# Tuning a nanobody against ribosomal protein uL23

The target is large ribosomal subunit protein uL23 from Nitrososphaeria.

Target sequence: MSKETTTKAAASAAEPKKEAPKKEANATAAPTISMTAEEATSLIIAPYVTEKTFNQIEKENKLAFIVAEKASKKEIIEAIQILYEAEATEVNTTRTIRGKKAFVRFKAPEGARDLATKLGLV

Starting nanobody, numbered sequentially along the chain: QVQLVESGGGPVEAGGSLRLSCAASGRTSGLATMAWFRQAPGKEREFLSVLWWHDGDTSIADSVKGRFTMSRDPAKITVYLQMNGLKPEDTAVYYCAAVNVVLEDGVGRPSLYSDWGQGTQVTVSS

Folding the sequences together gives this model.
């Protein structure tokens, strides 16, 4: 008797190949050259302070900030330069429950402490 | 550098409700963490609630959870403490506090807040 007539259920015809229309739009997100002070302010939301980040100011010449979710590391460096006239050499980001967090290391030997003082953190 | 002014305190009957306001002015662009504390006569300041300005999230101390709620109005740069089911034990001076960093730990430690209001008296009778 016939039975091959029924098994479309197992047809691994699930072609999950999404010929995904890549929104290459994301590839051109950042302005290339400069940003305004208002744009920079929208990227750097606020300093982020815990006992650990406070110790990093002295020990690692780093400050932590909550930044906009869409902020790239390059944009964060540029925004820090615009807002605080400070040159960052390295930015590491991570996502936390409180938002996107950026750890910014400064080029000047005491740059993090100097900025922390200017911001009233110390 | 940020001035905080509390209002809305006063006498209220037990079981009643009251809404405190704390309006911020001055250099508010750096405002990041705000909190409510209270201090009853002869007691230490007690943490009640915190609000993080950038995302509007809040946390409430266990002692008042279910009765007190914190909220904000960004247009007025104001935070509120809604107090329901008030008891004589809630009688205290209520303080608003602020600091220009996002505090993750230690939100209940008064020493971490740089700006304080003058306080508003809440007196719960009978």
């Amino acid at each position: 008797m016939s039975k091959e007539t029924t098994t479309k259920a197992a047809a691994s015809a699930a072609e999950p190949k999404k010929e995904a229309p890549k929104k290459e739009a994301n590839a051109t997100a950042a302005p290339t050259i400069s940003m305004t002070a208002e744009e920079a302010t929208s990227l750097i939301i606020a300093p982020y302070v815990t006992e650990k980040t406070f110790n990093q100011i002295e020990k690692e010449n780093k400050l932590a900030f909550i930044v906009a979710e869409k902020a790239s590391k390059k944009e964060i460096i540029e925004a820090i330069q615009i807002l605080y006239e400070a040159e960052a050499t390295e930015v590491n980001t991570t996502r936390t429950i409180r938002g996107k967090k950026a750890f910014v290391r400064f080029k000047a030997p005491e740059g993090a402490r100097d900025l922390a003082t200017k911001l009233g953190l110390v | 550098q940020v001035q905080l002014v509390e209002s809305g305190g006063g006498p209220v009957e037990a079981g009643g409700s009251l809404r405190l306001s704390c309006a911020a002015s001055g250099r508010t662009s750096g405002l990041a963490t705000m909190a409510w504390f209270r201090q009853a006569p002869g007691k230490e300041r007690e943490f009640l609630s915190v609000l993080w300005w950038h995302d509007g999230d809040t946390s409430i101390a266990d002692s008042v959870k279910g009765r007190f709620t914190m909220s904000r109005d960004p247009a007025k740069i104001t935070v509120y403490l809604q107090m329901n089911g008030l008891k004589p034990e809630d009688t205290a001076v209520y303080y608003c506090a602020a600091v220009n960093v996002v505090l993750e730990d230690g939100v209940g430690r008064p020493s971490l807040y740089s700006d304080w209001g003058q306080g508003t008296q809440v007196t719960v009778s009978s």

All structures and binding effects described here are computed predictions, not measurements.

## Round 1: V102I

Problem: What does V102I, in the nanobody's CDR3 loop, do to binding?

Solution: The mutant is predicted to bind more tightly and becomes the incumbent, the best design so far. V102 forms backbone hydrogen bonds with target P47 and V49 and packs against target Y48, I66 and R98. Isoleucine keeps all this and also reaches target A46, so its extra carbon probably fills spare room beside that strand.

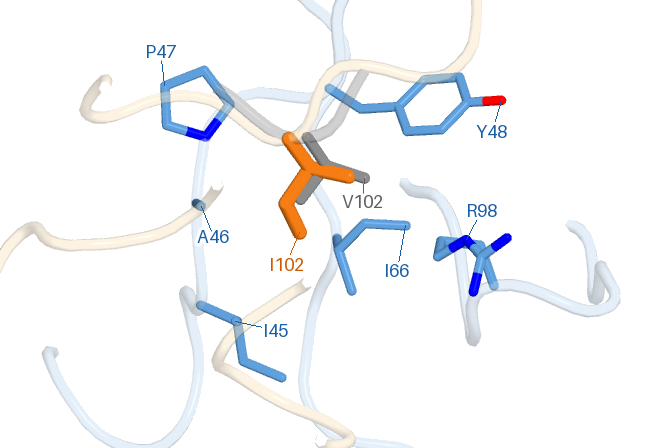
V102I near target A46, Y48, I66 and R98, with the old side chain gray, the new one orange and target residues blue. Dashes in these pictures mark polar contacts in a single prediction; a bond that most other predictions lack is treated as absent in the text.

## Round 2: L103D

Problem: How does the neighboring CDR3 mutation L103D fare?

Solution: Predicted binding is weaker, so L103 stays. Either side chain touches target V49, but binder E104 now loses its backbone hydrogen bond to V49 and its packing on target T50, while gaining a hydrogen bond to target Y48. A charge beside hydrophobic V49 may unsettle the loop.

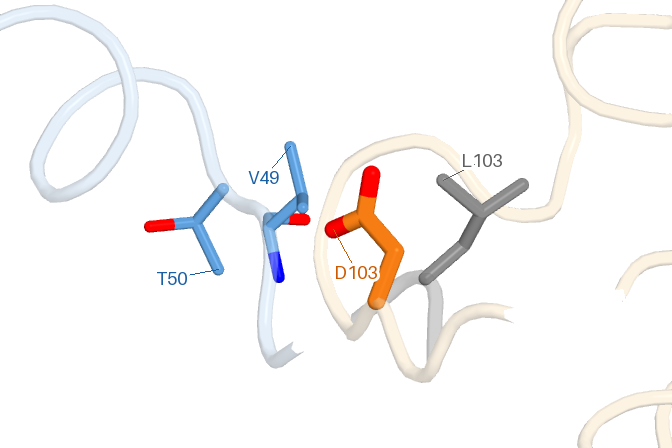
L103D beside target V49 and T50.

## Round 3: D55L/V101Y

Problem: What happens with D55L/V101Y, which changes CDR2 and CDR3 together?

Solution: This pair is predicted to bind more tightly and is carried forward. Position 55 trades a salt bridge with target R98 for packing against it. Y101 covers target P47, V49 and L121 as valine did, while binder L103 loses contact with V49. An aromatic ring may suit that hydrophobic patch, but neither mutation can be credited alone.

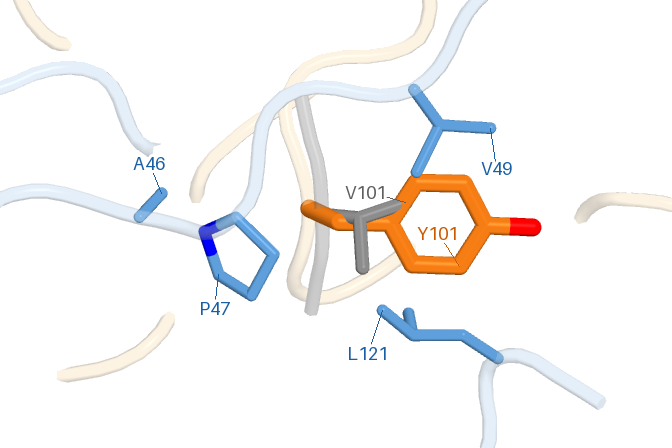
V101Y with target A46, P47, V49 and L121.

## Round 4: W52P

Problem: What is the effect of W52P in CDR2?

Solution: The mutant is predicted to bind far more weakly, and W52 is retained. Tryptophan packs against target R98, whereas the proline variant has no reliable modelled pose. Proline removes a broad ring suited to arginine and constrains the backbone, and either could be responsible.

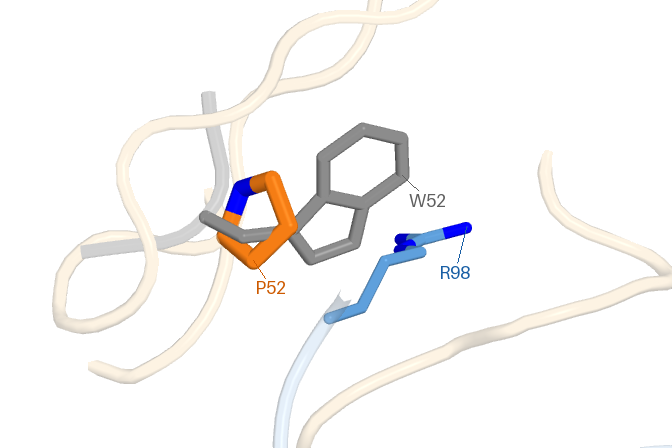
W52P next to target R98.

## Round 5: W52E/E104W

Problem: How does W52E/E104W, spanning CDR2 and CDR3, compare with the incumbent?

Solution: Far weaker binding is predicted, and both mutations are dropped. In the incumbent, W52 rests on target R98, while E104 forms a salt bridge with R98, packs on target Y48 and T50, and bonds backbone to backbone with target V49. The double mutant cannot be placed with confidence, and the two effects cannot be separated.

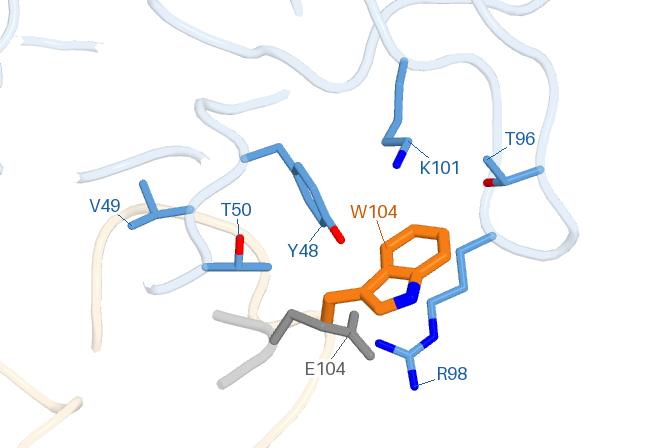
E104W among target Y48, V49, T50 and R98.

## Round 6: E104D

Problem: What follows from E104D, which shortens this CDR3 acid by one carbon?

Solution: The new design is predicted to bind more tightly and takes over as incumbent. Aspartate preserves the salt bridge to target R98, the backbone bond to V49 and the packing on Y48. It gives up target T50 but adds a hydrogen bond to Y48. The shorter side chain seems to position its carboxylate to serve both tyrosine and arginine.

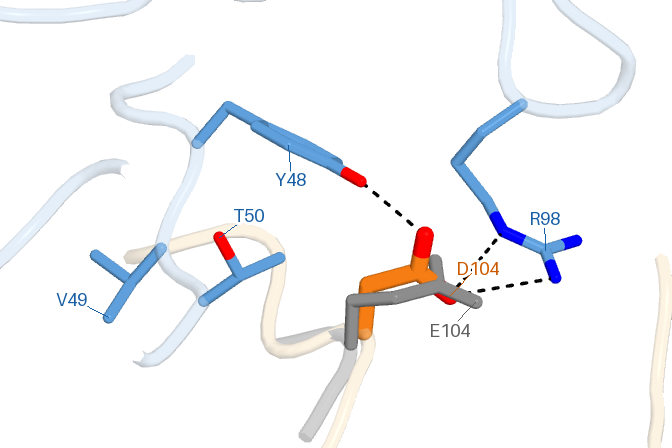
E104D with target Y48, V49, T50 and R98.

## Round 7: I102L

Problem: What does swapping isomers in CDR3, I102L, do?

Solution: Predicted binding becomes much weaker, so I102 remains. Isoleucine fits against target A46, Y48, I66 and R98, but leucine yields no dependable pose. Valine and isoleucine both branch at the beta carbon, which favors an extended backbone. That shape may support the pairing with target P47 and V49.

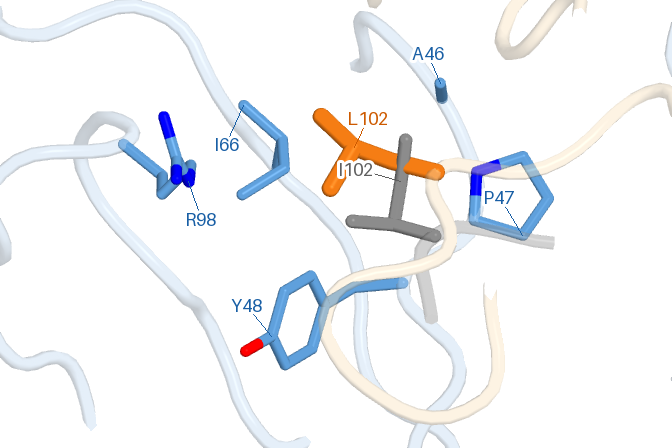
I102L near target A46, Y48, I66 and R98.

## Round 8: S114K

Problem: How does S114K, late in CDR3, affect binding?

Solution: The mutant is predicted to bind about as tightly as the incumbent, which stays. Serine makes no lasting target contact, while lysine hydrogen bonds to the backbone of target G120. Such a peripheral bond may barely repay the cost of displacing water and restraining a flexible side chain.

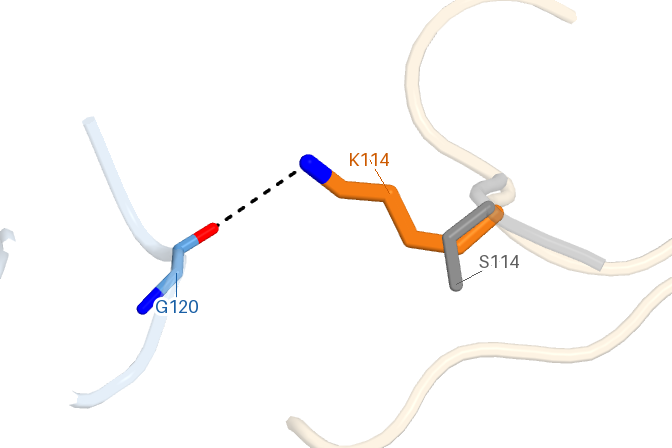
S114K beside target G120.

## Round 9: L55I

Problem: What comes of L55I in CDR2?

Solution: This variant is predicted to bind far more weakly and is set aside. Like leucine, isoleucine packs on target R98, and binder D104 even gains contact with target T50. However, binder D57 loses its salt bridge to R98. Branching nearer the backbone may disturb how CDR2 surrounds the arginine.

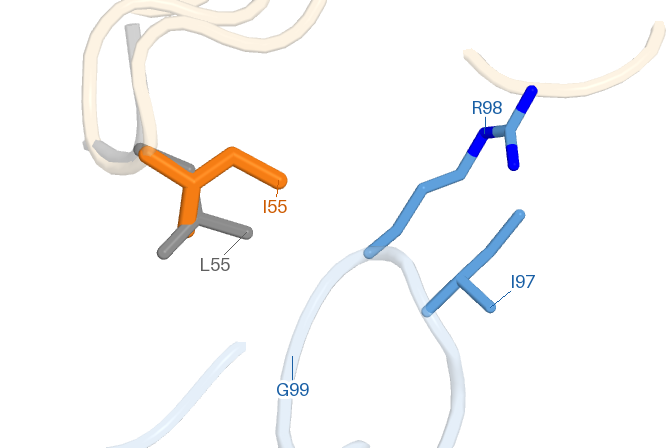
L55I with target I97, R98 and G99.

## Round 10: D104M

Problem: Where does D104M leave this CDR3 position?

Solution: Binding is expected to be much weaker, and D104 is kept. Methionine is long and neutral, so it cannot reproduce aspartate's salt bridge to target R98 and is a poor hydrogen-bond partner for target Y48. With no trustworthy pose, that explanation is an inference.

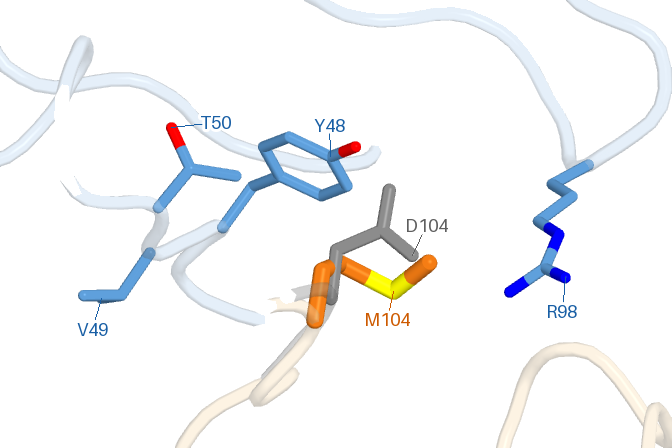
D104M near target Y48, V49, T50 and R98.

## Round 11: D104Y

Problem: How does an aromatic residue fare at the same position, with D104Y?

Solution: The design is predicted to bind far more weakly, leaving the incumbent unchanged. Its placement on the target is uncertain. Tyrosine can form hydrogen bonds, but it lacks the charge that pairs with target R98, and its ring may crowd the space by target Y48.

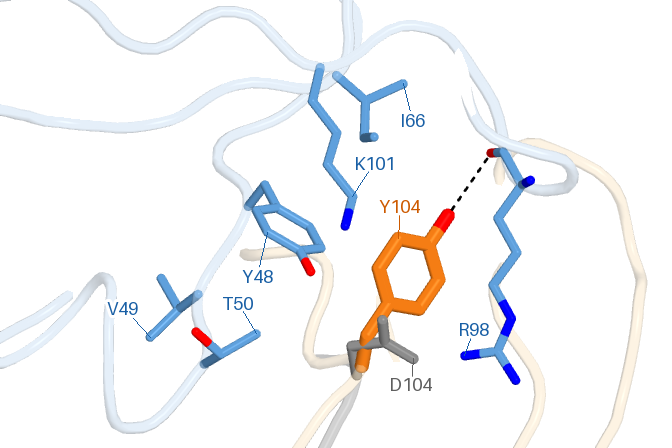
D104Y among target Y48, V49, T50, I66 and R98.

## Round 12: L55V

Problem: What is the result of L55V in CDR2?

Solution: Much weaker binding is predicted, so L55 stays. Valine only grazes target R98, where leucine packs against it. Binder H54 gains contact with target I66, but binder D57 loses its salt bridge to R98. Isoleucine caused the same loss, suggesting that beta branching suits this position poorly.

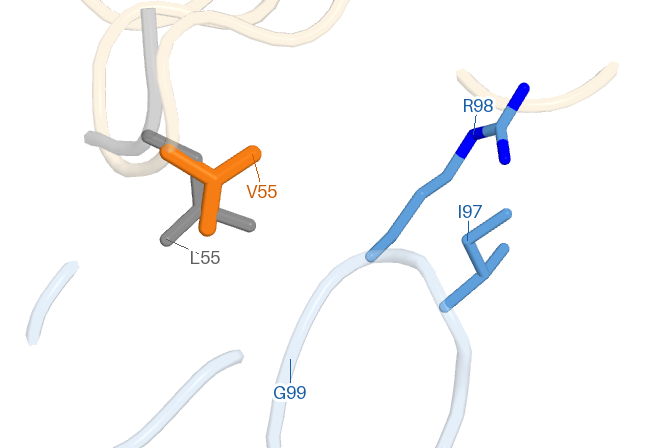
L55V beside target I97, R98 and G99.

## Round 13: L55G

Problem: What happens when L55G removes this CDR2 side chain altogether?

Solution: The mutant is predicted to bind far more weakly and is discarded. No clear binding arrangement emerges. Glycine cannot supply leucine's packing on target R98 and may loosen the loop, so avoiding beta branching is apparently not enough.

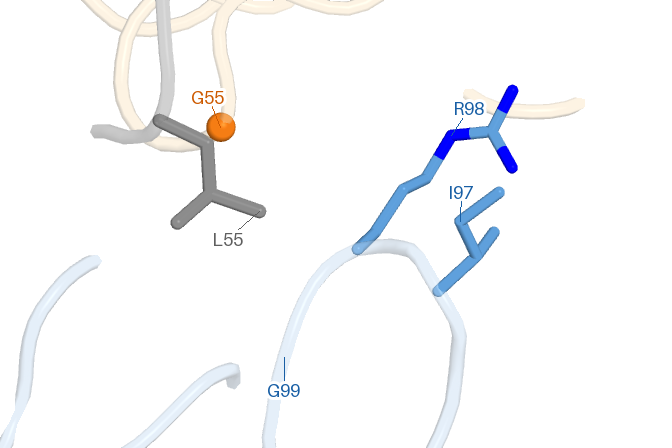
L55G near target I97, R98 and G99.

## Round 14: V99L

Problem: What does V99L, at the start of CDR3, change?

Solution: This design is predicted to bind more tightly and becomes the incumbent. Neither valine nor leucine touches the target consistently, so the contacts do not explain the gain. Leucine might help support CDR3 from within the nanobody.

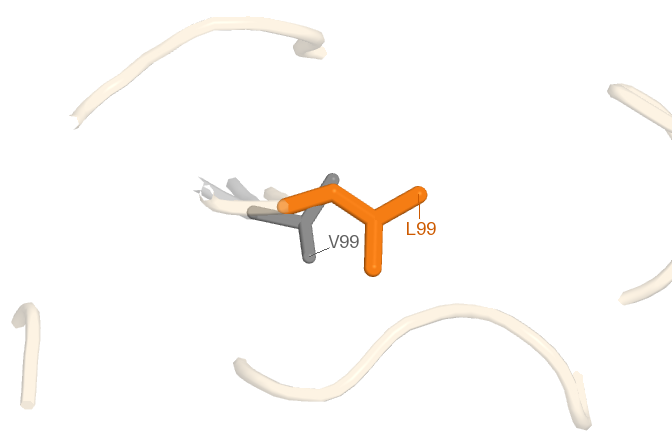
V99L, with no target residue close enough to be drawn.

## Round 15: D104A

Problem: How does D104A in CDR3 compare with the incumbent?

Solution: It is predicted to bind more weakly, and aspartate is retained. Alanine keeps the packing on target Y48 and the backbone bond to V49, but loses the hydrogen bond to Y48 and the salt bridge to R98. Binder I102 also loses contact with R98. The loss is smaller than with methionine or tyrosine, perhaps because a small side chain still fits.

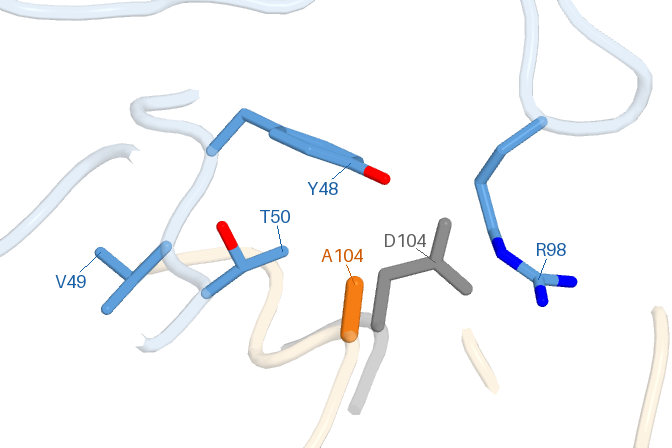
D104A with target Y48, V49, T50 and R98.

## Round 16: D57Y

Problem: What does D57Y in CDR2 do to binding?

Solution: Predicted binding is weaker, so D57 remains. Tyrosine replaces the salt bridge to target R98 with a hydrogen bond and packing. Binder W52 gains contact with target Y48, and D104 with target T50. However, binder H54 loses its packing on R98 and its bond to that residue's backbone, and I102 also loses touch with R98. The new contacts apparently do not make up for this.

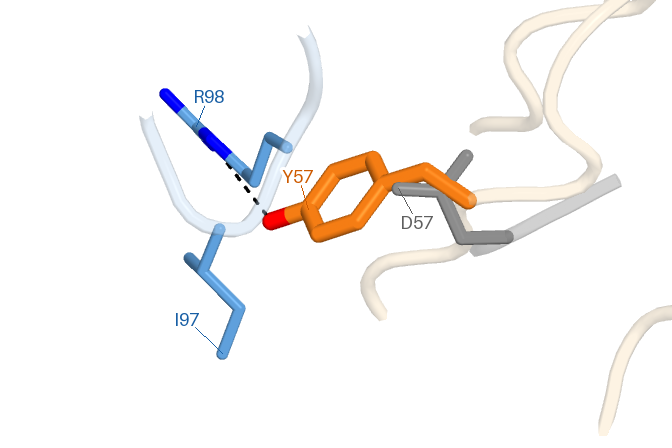
D57Y next to target I97 and R98.

## Round 17: D104K

Problem: What follows from the CDR3 charge reversal D104K?

Solution: The variant is predicted to bind far more weakly, and the incumbent stands. There is no convincing pose to inspect. Where aspartate engages target Y48 and R98, lysine would put a long, positive side chain near the arginine, probably adding repulsion to the loss of the salt bridge.

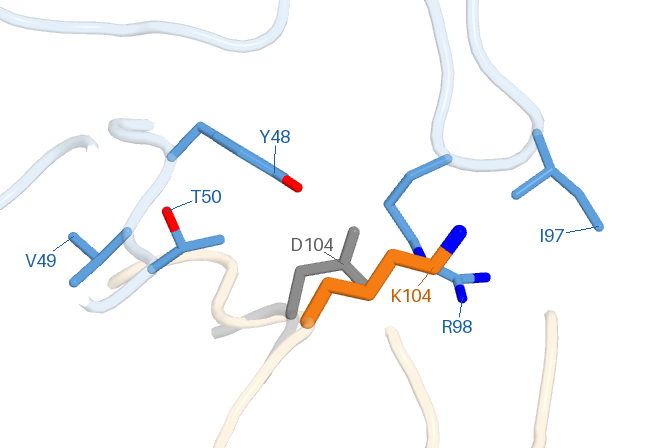
D104K laid onto the earlier design's pose, with target Y48, V49, T50, I97 and R98.

## What the target wants from a binder

The best design carries D55L/V99L/V101Y/I102L's isomeric counterpart at 102, that is, D55L/V99L/V101Y/V102I/E104D. It has a confidently modelled interface and is predicted to bind far more tightly than the starting nanobody.

Final sequence: QVQLVESGGGPVEAGGSLRLSCAASGRTSGLATMAWFRQAPGKEREFLSVLWWHLGDTSIADSVKGRFTMSRDPAKITVYLQMNGLKPEDTAVYYCAALNYILDDGVGRPSLYSDWGQGTQVTVSS

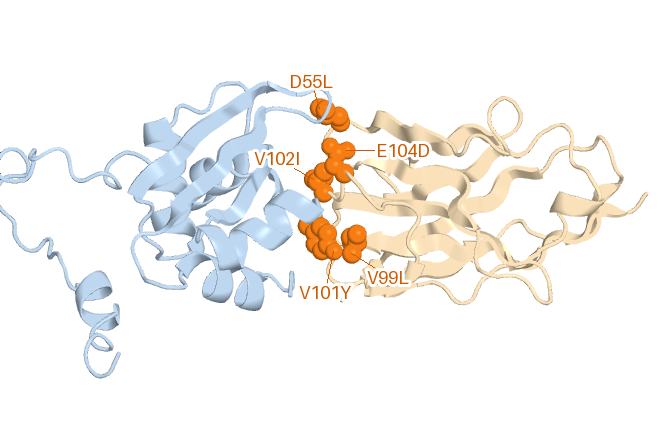
The final complex, with the target pale blue, the binder pale orange and side chains that differ from the start as orange spheres.

The predictions favor a CDR3 that pairs with the target's backbone at P47 and V49. Binder position 102 does best with beta-branched isoleucine, and position 104 with a short acid engaging target Y48 and R98. Binder Y101 covers hydrophobic P47, V49 and L121 on the target. At the flanks, binder N100 bonds to the backbone of target L119, and D105 to that of target E51.

Around target R98, the predictions favor a CDR2 with aromatic W52, H54 for packing and backbone hydrogen bonding, and acidic D57. Leucine is preferred at binder positions 55 and 99, although neither is among the final design's steady contacts.

The predictions argue against proline at binder position 52, isoleucine, valine or glycine at 55, tyrosine at 57, leucine at 102 and aspartate at 103. At 104, they disfavor removing the acid, especially for a bulky or positive side chain.